# Mutating a minibinder against an Endozoicomonas WD40 protein

The target is the anaphase-promoting complex subunit 4 WD40 domain-containing protein from Endozoicomonas sp. 8E, possibly just one domain of it.

Target sequence: MVRKNTIHENNVASAALSAEACHLLTGSRDNTAKIYRHMADGSWETITTIPHESWVNATVFSLDGEHALTASRDGTAKIYSLGCDGSWSEKACLSHDGWVQSASFSDDGSYVVTAGGHMVKITELKRSDLLPASPLFQRICTIL

Starting design, a 63-residue minibinder: MTITIPADDEEAGVEAAKVILKHPAKRFDLTFRVPGRPDRRARAEKTTDEDGRITEARVVFEN

Co-folded model of the target and the binder:
Amino acid sequence: MVRKNTIHENNVASAALSAEACHLLTGSRDNTAKIYRHMADGSWETITTIPHESWVNATVFSLDGEHALTASRDGTAKIYSLGCDGSWSEKACLSHDGWVQSASFSDDGSYVVTAGGHMVKITELKRSDLLPASPLFQRICTIL
Amino acid sequence: MTITIPADDEEAGVEAAKVILKHPAKRFDLTFRVPGRPDRRARAEKTTDEDGRITEARVVFEN
Repeated sequence: MVRKNTIHENNVASAALSAEACHLLTGSRDNTAKIYRHMADGSWETITTIPHESWVNATVFSLDGEHALTASRDGTAKIYSLGCDGSWSEKACLSHDGWVQSASFSDDGSYVVTAGGHMVKITELKRSDLLPASPLFQRICTIL
Repeated sequence: MTITIPADDEEAGVEAAKVILKHPAKRFDLTFRVPGRPDRRARAEKTTDEDGRITEARVVFEN
């Protein structure tokens, strides 16, 4: 079977591609977002499932491709970060008093701005600047 | 760290937040112009620590 591309055909409400096209992020009516890795054979492999309790209506990658952001009708936005081992882990879960209508990164990538339920949240992404969390040389390991 | 700003008008609130994040000033008088709608006015301010990180922000719509 040449290709099975389930990520594009079922329940997808939003999609984003990282700057290098290394990752794809989808948001779905099945109440999940998924992060996929682009494989050498041209296929996409699911590497992370981001759970929500309702439709994921917005998805975006940071410009450097190291952060993923989801917005959901369950009233939450989630921030995931790429580790040097190639895995993605949840960095934050932001609660709103209603559907999260929008989610974006600031121009310099240091903050996340989310809006919903008559509030706007500004969340800082600076913890990844703390050393030993993600030394620069470890990023090369993720490609291998 | 997360800063929460009440925003009756979420679109204007997001724009105000992005202005606050982009510019070095600490206090802002903002006017939001949308074709076909009256101008919205807001006062905004932020507090930063010694490293320049934002620790507090407010946006108050005046109309």

All structures and binding effects here are computed predictions, not experimental measurements.

The binder's first strand runs alongside a target strand. Backbone hydrogen bonds pair binder M1, I3, I5 and A7 with target E124, I122, V120 and H118, respectively, while binder T2 and T4 lie against target K121.

The first helix covers the neighbouring surface. Binder V14 rests on target V113, A17 on I122, and L21 on Y111 and I122. Around these hydrophobic contacts, binder E10 meets the target's G116 to H118 turn, K18 hydrogen-bonds to target S104, and K22 forms a salt bridge with target D107.

Each trial starts from the parent sequence, meaning the best design so far, and mutations carry forward only if they improve on it.

## Trial 1: I5V

Binder I5, in the first strand, pairs with the backbone of target V120 and leans on I122. After I5V, the predicted affinity for the target is lower. The binder shifts, and V5 has no lasting target contact. Valine is one carbon shorter, so it may lack the reach to brace the strand against I122.

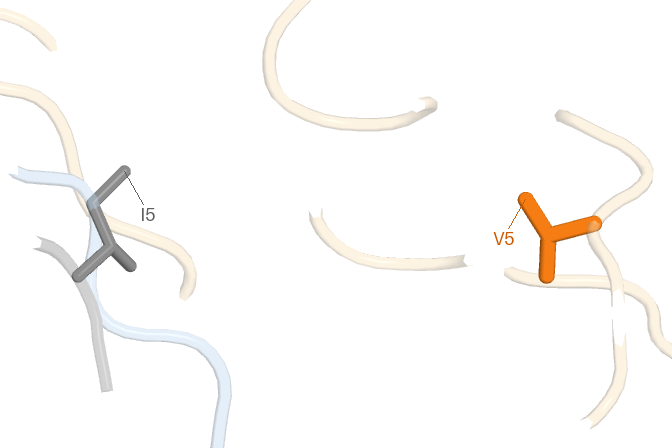
I5V, with the old binder laid onto the new pose: the old side chain is gray and the new one orange, and no target residue (blue in other close-ups) is near enough to draw. Each close-up shows one of several predicted models, with close polar atoms joined by dashes; the discussion ignores those that don't recur across predictions.

## Trial 2: K46M

Binder K46 sits in the third strand and has no steady contact with the target. Log: K46M vs the parent sequence -> predicted binding is far worse. The variant cannot be placed reliably on the target. The contacts do not explain this, though an effect on the binder's own fold is possible.

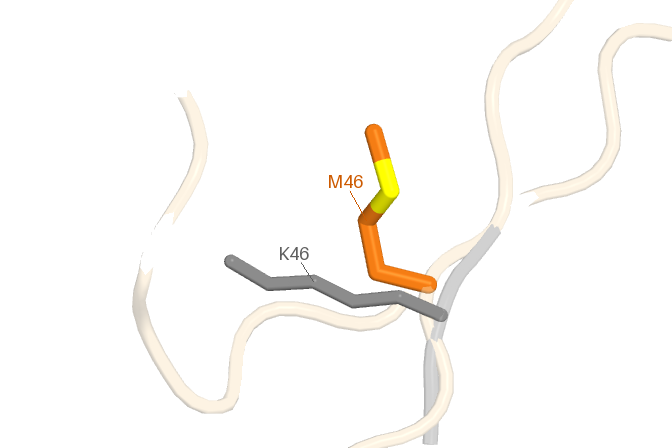
K46M laid onto the earlier design's pose, with no target residue near enough to draw.

## Trial 3: A17M

Binder A17, in the first helix, touches target I122. The A17M variant's affinity is predicted to sink far below that of the parent sequence. No dependable binding arrangement emerges. Methionine suits a hydrophobic surface chemically, so the likely problem is its length in a tight space.

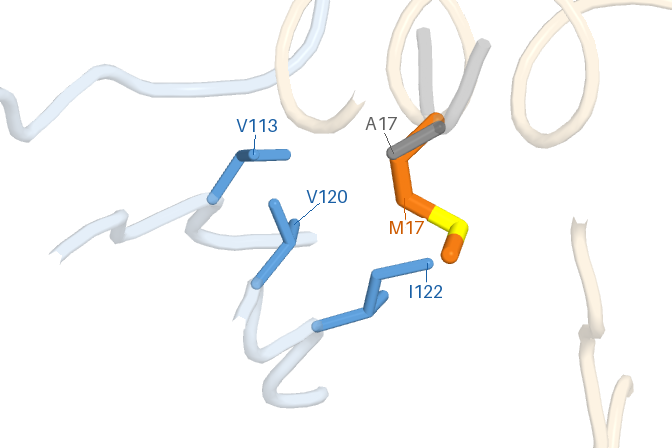
A17M laid onto the earlier design's pose, beside target V113, V120 and I122.

## Trial 4: M1L and A17Y

Binder M1, at the N-terminus, shares a backbone hydrogen bond with target E124, and A17 rests on target I122. After M1L and A17Y, the computed affinity is much lower. The binder's placement becomes uncertain. A tyrosine ring could crowd the gap between helix and target, but its effect cannot be separated from that of M1L.

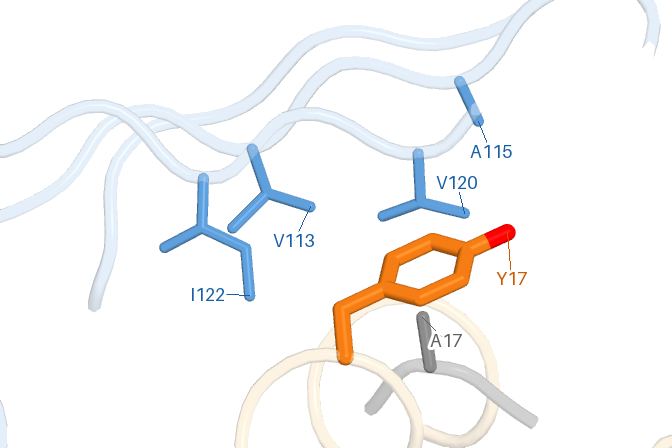
A17Y with target V113, A115, V120 and I122.

## Trial 5: A7N

Binder A7, in the loop after the first strand, bonds to the backbone of target H118 and touches M119. Log: A7N vs the parent sequence -> predicted binding is worse. The pose is too uncertain to assign new contacts. A larger, polar side chain may fit poorly where the two backbones come so close.

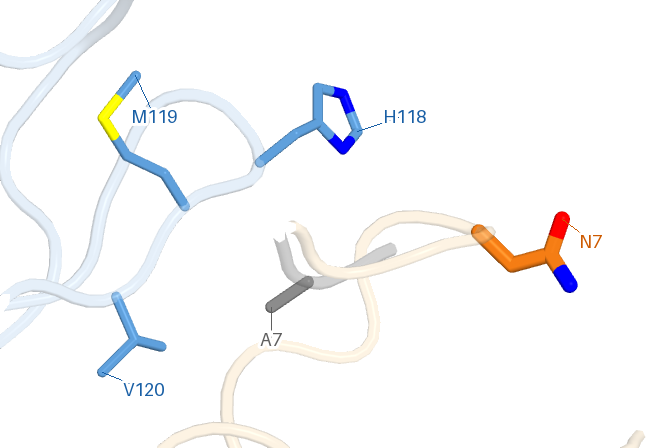
A7N laid onto the earlier design's pose, beside target H118, M119 and V120.

## Trial 6: A17R

This mutation replaces the methyl group that binder A17 sets against target I122. The A17R variant's modelled affinity falls far below that of the parent sequence. It has no well-defined position on the target. Burying a charge could be costly, but uncharged methionine also fares badly, making size the simpler shared explanation.

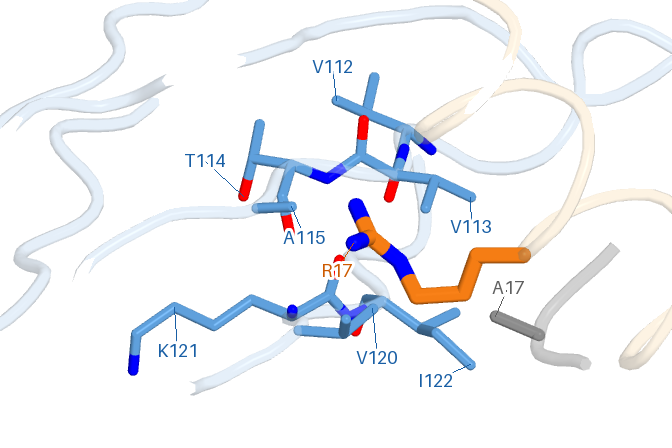
A17R laid onto the earlier design's pose, with target residues including V113, A115, V120 and I122.

## Trial 7: T2R and E10A

Binder T2 lies against target K121 and hydrogen-bonds to T123. Binder E10 touches target G116 and H118 and bonds to the backbone of G117 and H118. After T2R and E10A, the expected affinity is much lower. No trustworthy pose results. Arginine removes the threonine hydroxyl and could put positive charge beside K121, although this trial isolates neither mutation.

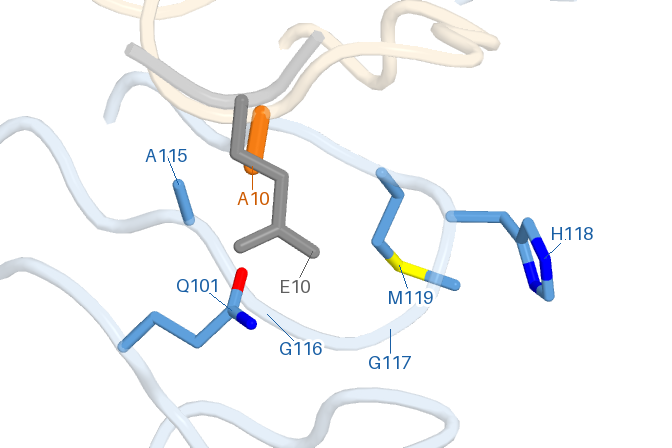
E10A with target Q101 and the stretch from A115 to M119.

## Trial 8: A7L

Binder A7 again starts from its loop position against target H118 and M119. Log: A7L vs the parent sequence -> predicted binding is far worse. The complex has no clear arrangement. Since both polar asparagine and hydrophobic leucine lose ground, the limit here is probably space more than polarity.

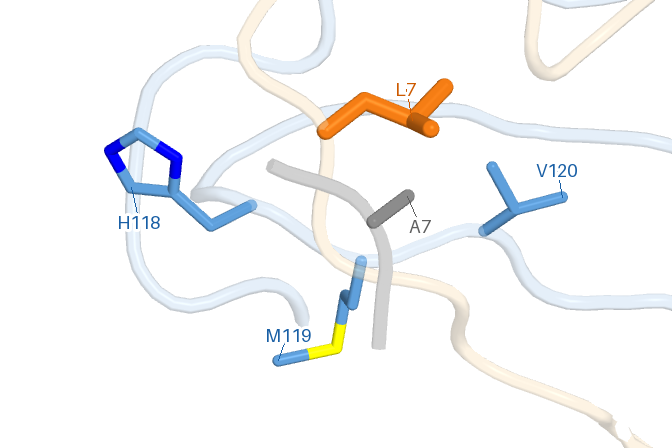
A7L laid onto the earlier design's pose, beside target H118, M119 and V120.

## Trial 9: I3Y

Binder I3 pairs with target I122 through a backbone hydrogen bond. The I3Y variant's affinity is expected to drop far below that of the parent sequence. Its docking is unresolved. Tyrosine could make the same backbone bond, so the contacts offer no direct explanation; the branched isoleucine may help hold the strand in shape.

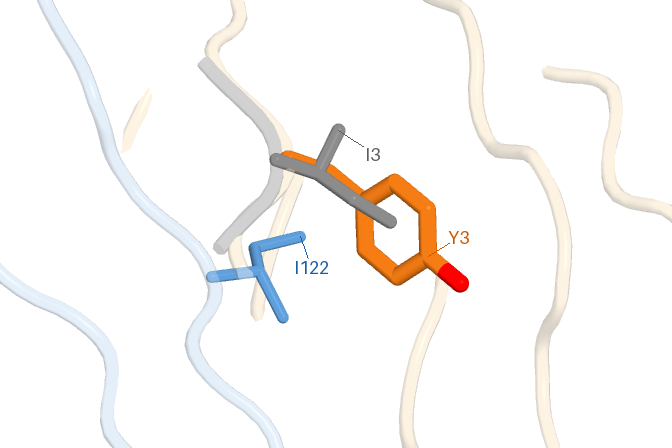
I3Y with target I122.

## Trial 10: M1N

Binder M1 meets target E124 through its backbone. After M1N, the predicted affinity is higher. N1 keeps that hydrogen bond, and binder D8 gains a backbone hydrogen bond to target H118. A polar residue may suit the chain end better, though no new side-chain contact at position 1 explains the gain. M1N joins the parent sequence.

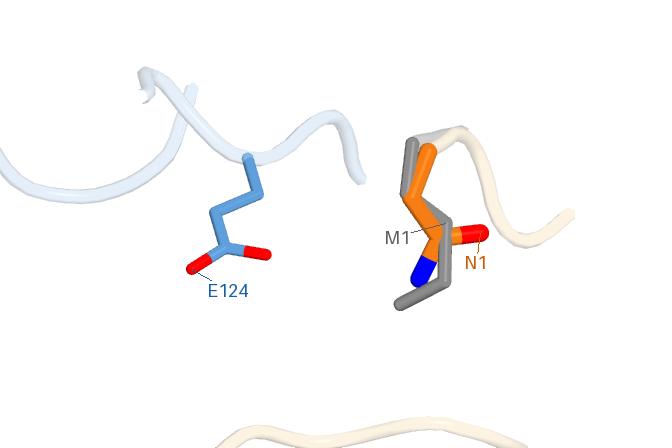
M1N with target E124.

## Trial 11: V14Y

Binder V14, in the first helix, touches only target V113. Log: V14Y vs the parent sequence -> predicted binding is better. Y14 spreads across target S102, A103, V113 and A115 and hydrogen-bonds to S104. These small residues probably leave room for a broad ring with a polar tip.

Elsewhere, binder I5 picks up packing against target I122, and E10 against target Q101. Binder D8 loses its bond to target H118, and E10 its bonds to the G117 and H118 backbone. V14Y is carried forward.

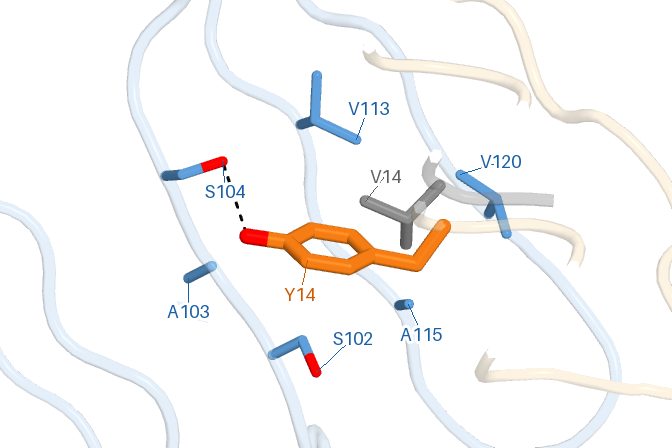
V14Y with target S102, A103, S104, V113, A115 and V120.

## Trial 12: Y14R

Binder Y14 now covers the patch around target V113 and bonds to S104. The Y14R variant's computed affinity sinks far below that of the parent sequence. The binder adopts a different pose, with R14 touching only S104. A flexible, charged chain seems a poor substitute for a flat ring on this uncharged surface.

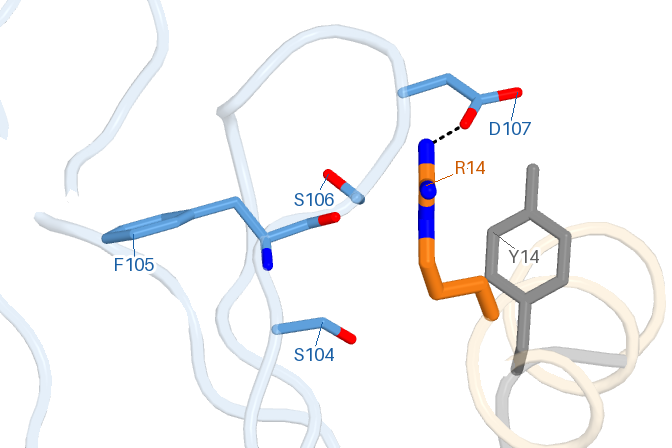
Y14R, with the old binder laid onto the new pose, beside target S104, F105, S106 and D107.

## Trial 13: T2H

Binder T2, in the first strand, contacts target K121 and hydrogen-bonds to T123. After T2H, the modelled affinity is much lower. The binder sits differently, and H2 finds no stable partner on the target. Threonine favours strands and offers a hydroxyl close to the backbone, a geometry that histidine probably cannot reproduce.

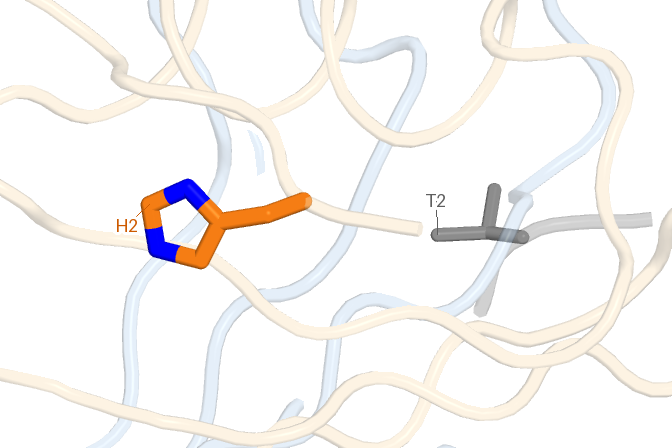
T2H, with the old binder laid onto the new pose and no target residue near enough to draw.

## Trial 14: E10A and L21I

Both positions lie in the binder's first helix. E10 currently touches target Q101, A115 and G116, while L21 rests on target Y111 and I122. Log: E10A with L21I vs the parent sequence -> predicted binding is better.

A10 retains only the G116 contact, while I21 keeps Y111 and I122 and adds target S106. Dropping a charged group that no longer hydrogen-bonds to the target may help, as may isoleucine's different branching, but neither can be credited alone. Both mutations enter the parent sequence.

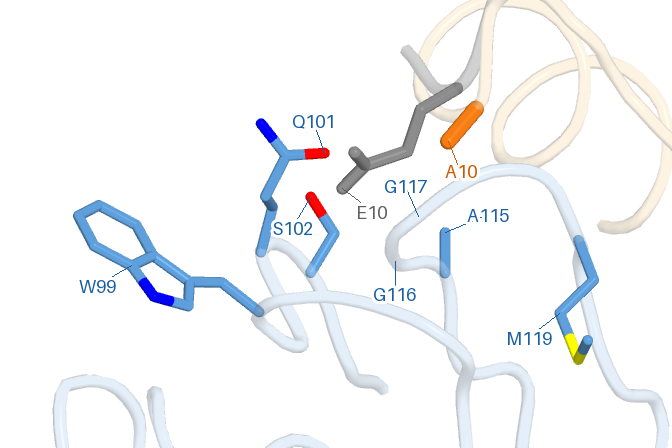
E10A with target residues including Q101, A115, G116 and G117.

## Trial 15: R33K

Binder R33 lies in a loop, without a persistent target contact. The R33K variant's predicted affinity stays about level with that of the parent sequence. K33 does not engage the target either, and the charge is conserved, which probably explains why so little changes. R33 stays.

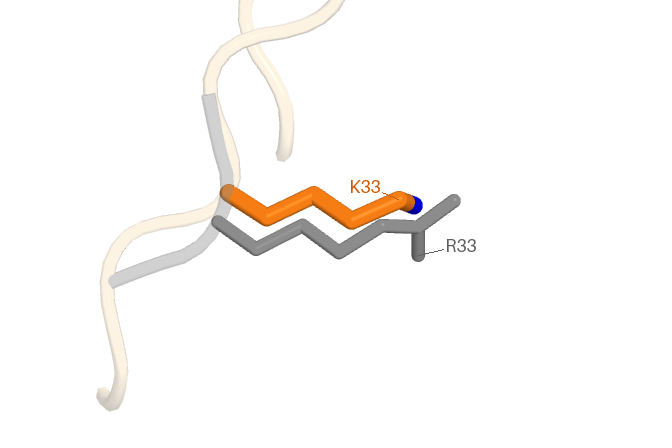
R33K, with no target residue near enough to draw.

## Trial 16: Y14V

This mutation restores the starting valine where binder Y14 spans target S102, A103, S104, V113 and A115. After Y14V, the expected affinity is much lower. V14 reaches only V113. Binder A17 gains contact with target V113 and binder K18 bonds to target S104, while binder A10 loses target G116. The new contacts apparently cannot make up for the ring, so Y14 stays.

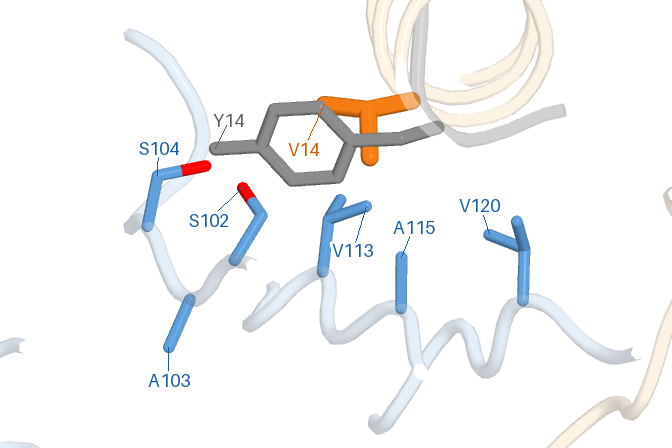
Y14V with target S102, A103, S104, V113, A115 and V120.

## Trial 17: T2A and I21M

Binder T2 engages target K121 and T123, and binder I21 nestles against target S106, Y111 and I122. Log: T2A with I21M vs the parent sequence -> predicted binding is far worse. No reliable complex emerges. Alanine lacks threonine's hydroxyl, and methionine is longer and more flexible than isoleucine; either change, or both, could be responsible.

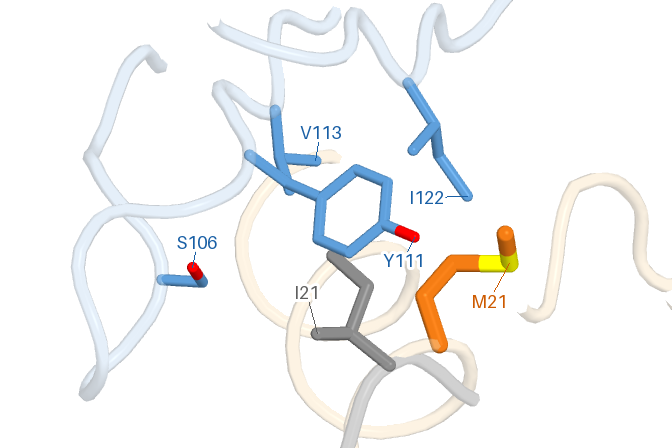
I21M laid onto the earlier design's pose, beside target S106, Y111, V113 and I122.

## Trial 18: G13M

Binder G13, in the first helix, only grazes target V120. The G13M variant's affinity is predicted to fall far below that of the parent sequence. Where it would sit is unclear. Glycine's faint contact need not mean spare room, as the absence of a side chain may be what lets the helix lie close.

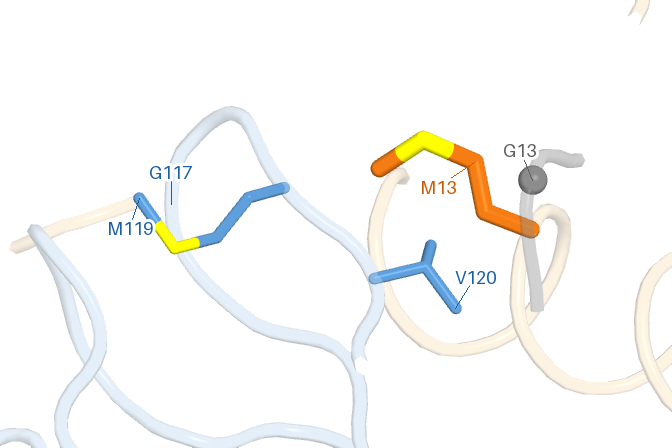
G13M laid onto the earlier design's pose, beside target G117, M119 and V120.

## The final design

The best design comes from trial 14 and carries M1N, E10A, V14Y and L21I. It is predicted to bind far better than the starting design, and its interface is modelled with confidence.

Final sequence: NTITIPADDAEAGYEAAKVIIKHPAKRFDLTFRVPGRPDRRARAEKTTDEDGRITEARVVFEN

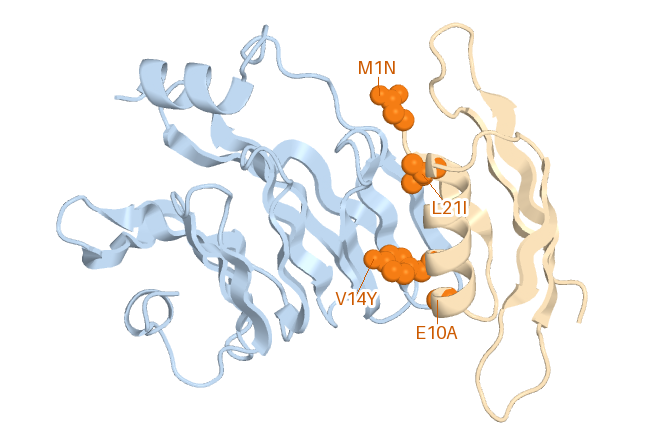
The whole final complex, with the target pale blue, the binder pale orange and the side chains that differ from the start as orange spheres.

## What this target wants from a binder

The predictions favor a strand paired with target H118 to E124 through the backbone of binder positions 1, 3, 5 and 7. They prefer asparagine at 1, isoleucine at 3 and 5, and a small alanine at 7. Binder T2 and T4 add hydrogen bonds to target T123 and K121, though T4 is never varied.

On the helix, the clearest preference is tyrosine at 14, covering the small residues around target V113 and bonding to S104. Its binder neighbours G13 and A17 appear to need to stay small. Alanine at 10 and isoleucine at 21 are favored as a pair, the latter sitting against target Y111 and I122. Binder E11, R53 and I54 also contact target S102, E124 and Y111, respectively, but their importance is untested.

The predictions argue against bulk at binder positions 7, 13 and 17, histidine at 2, tyrosine at 3, valine at 5, and trading the ring at 14 for valine or arginine. They also disfavor methionine at 46, so a position without target contacts should not be assumed free to change.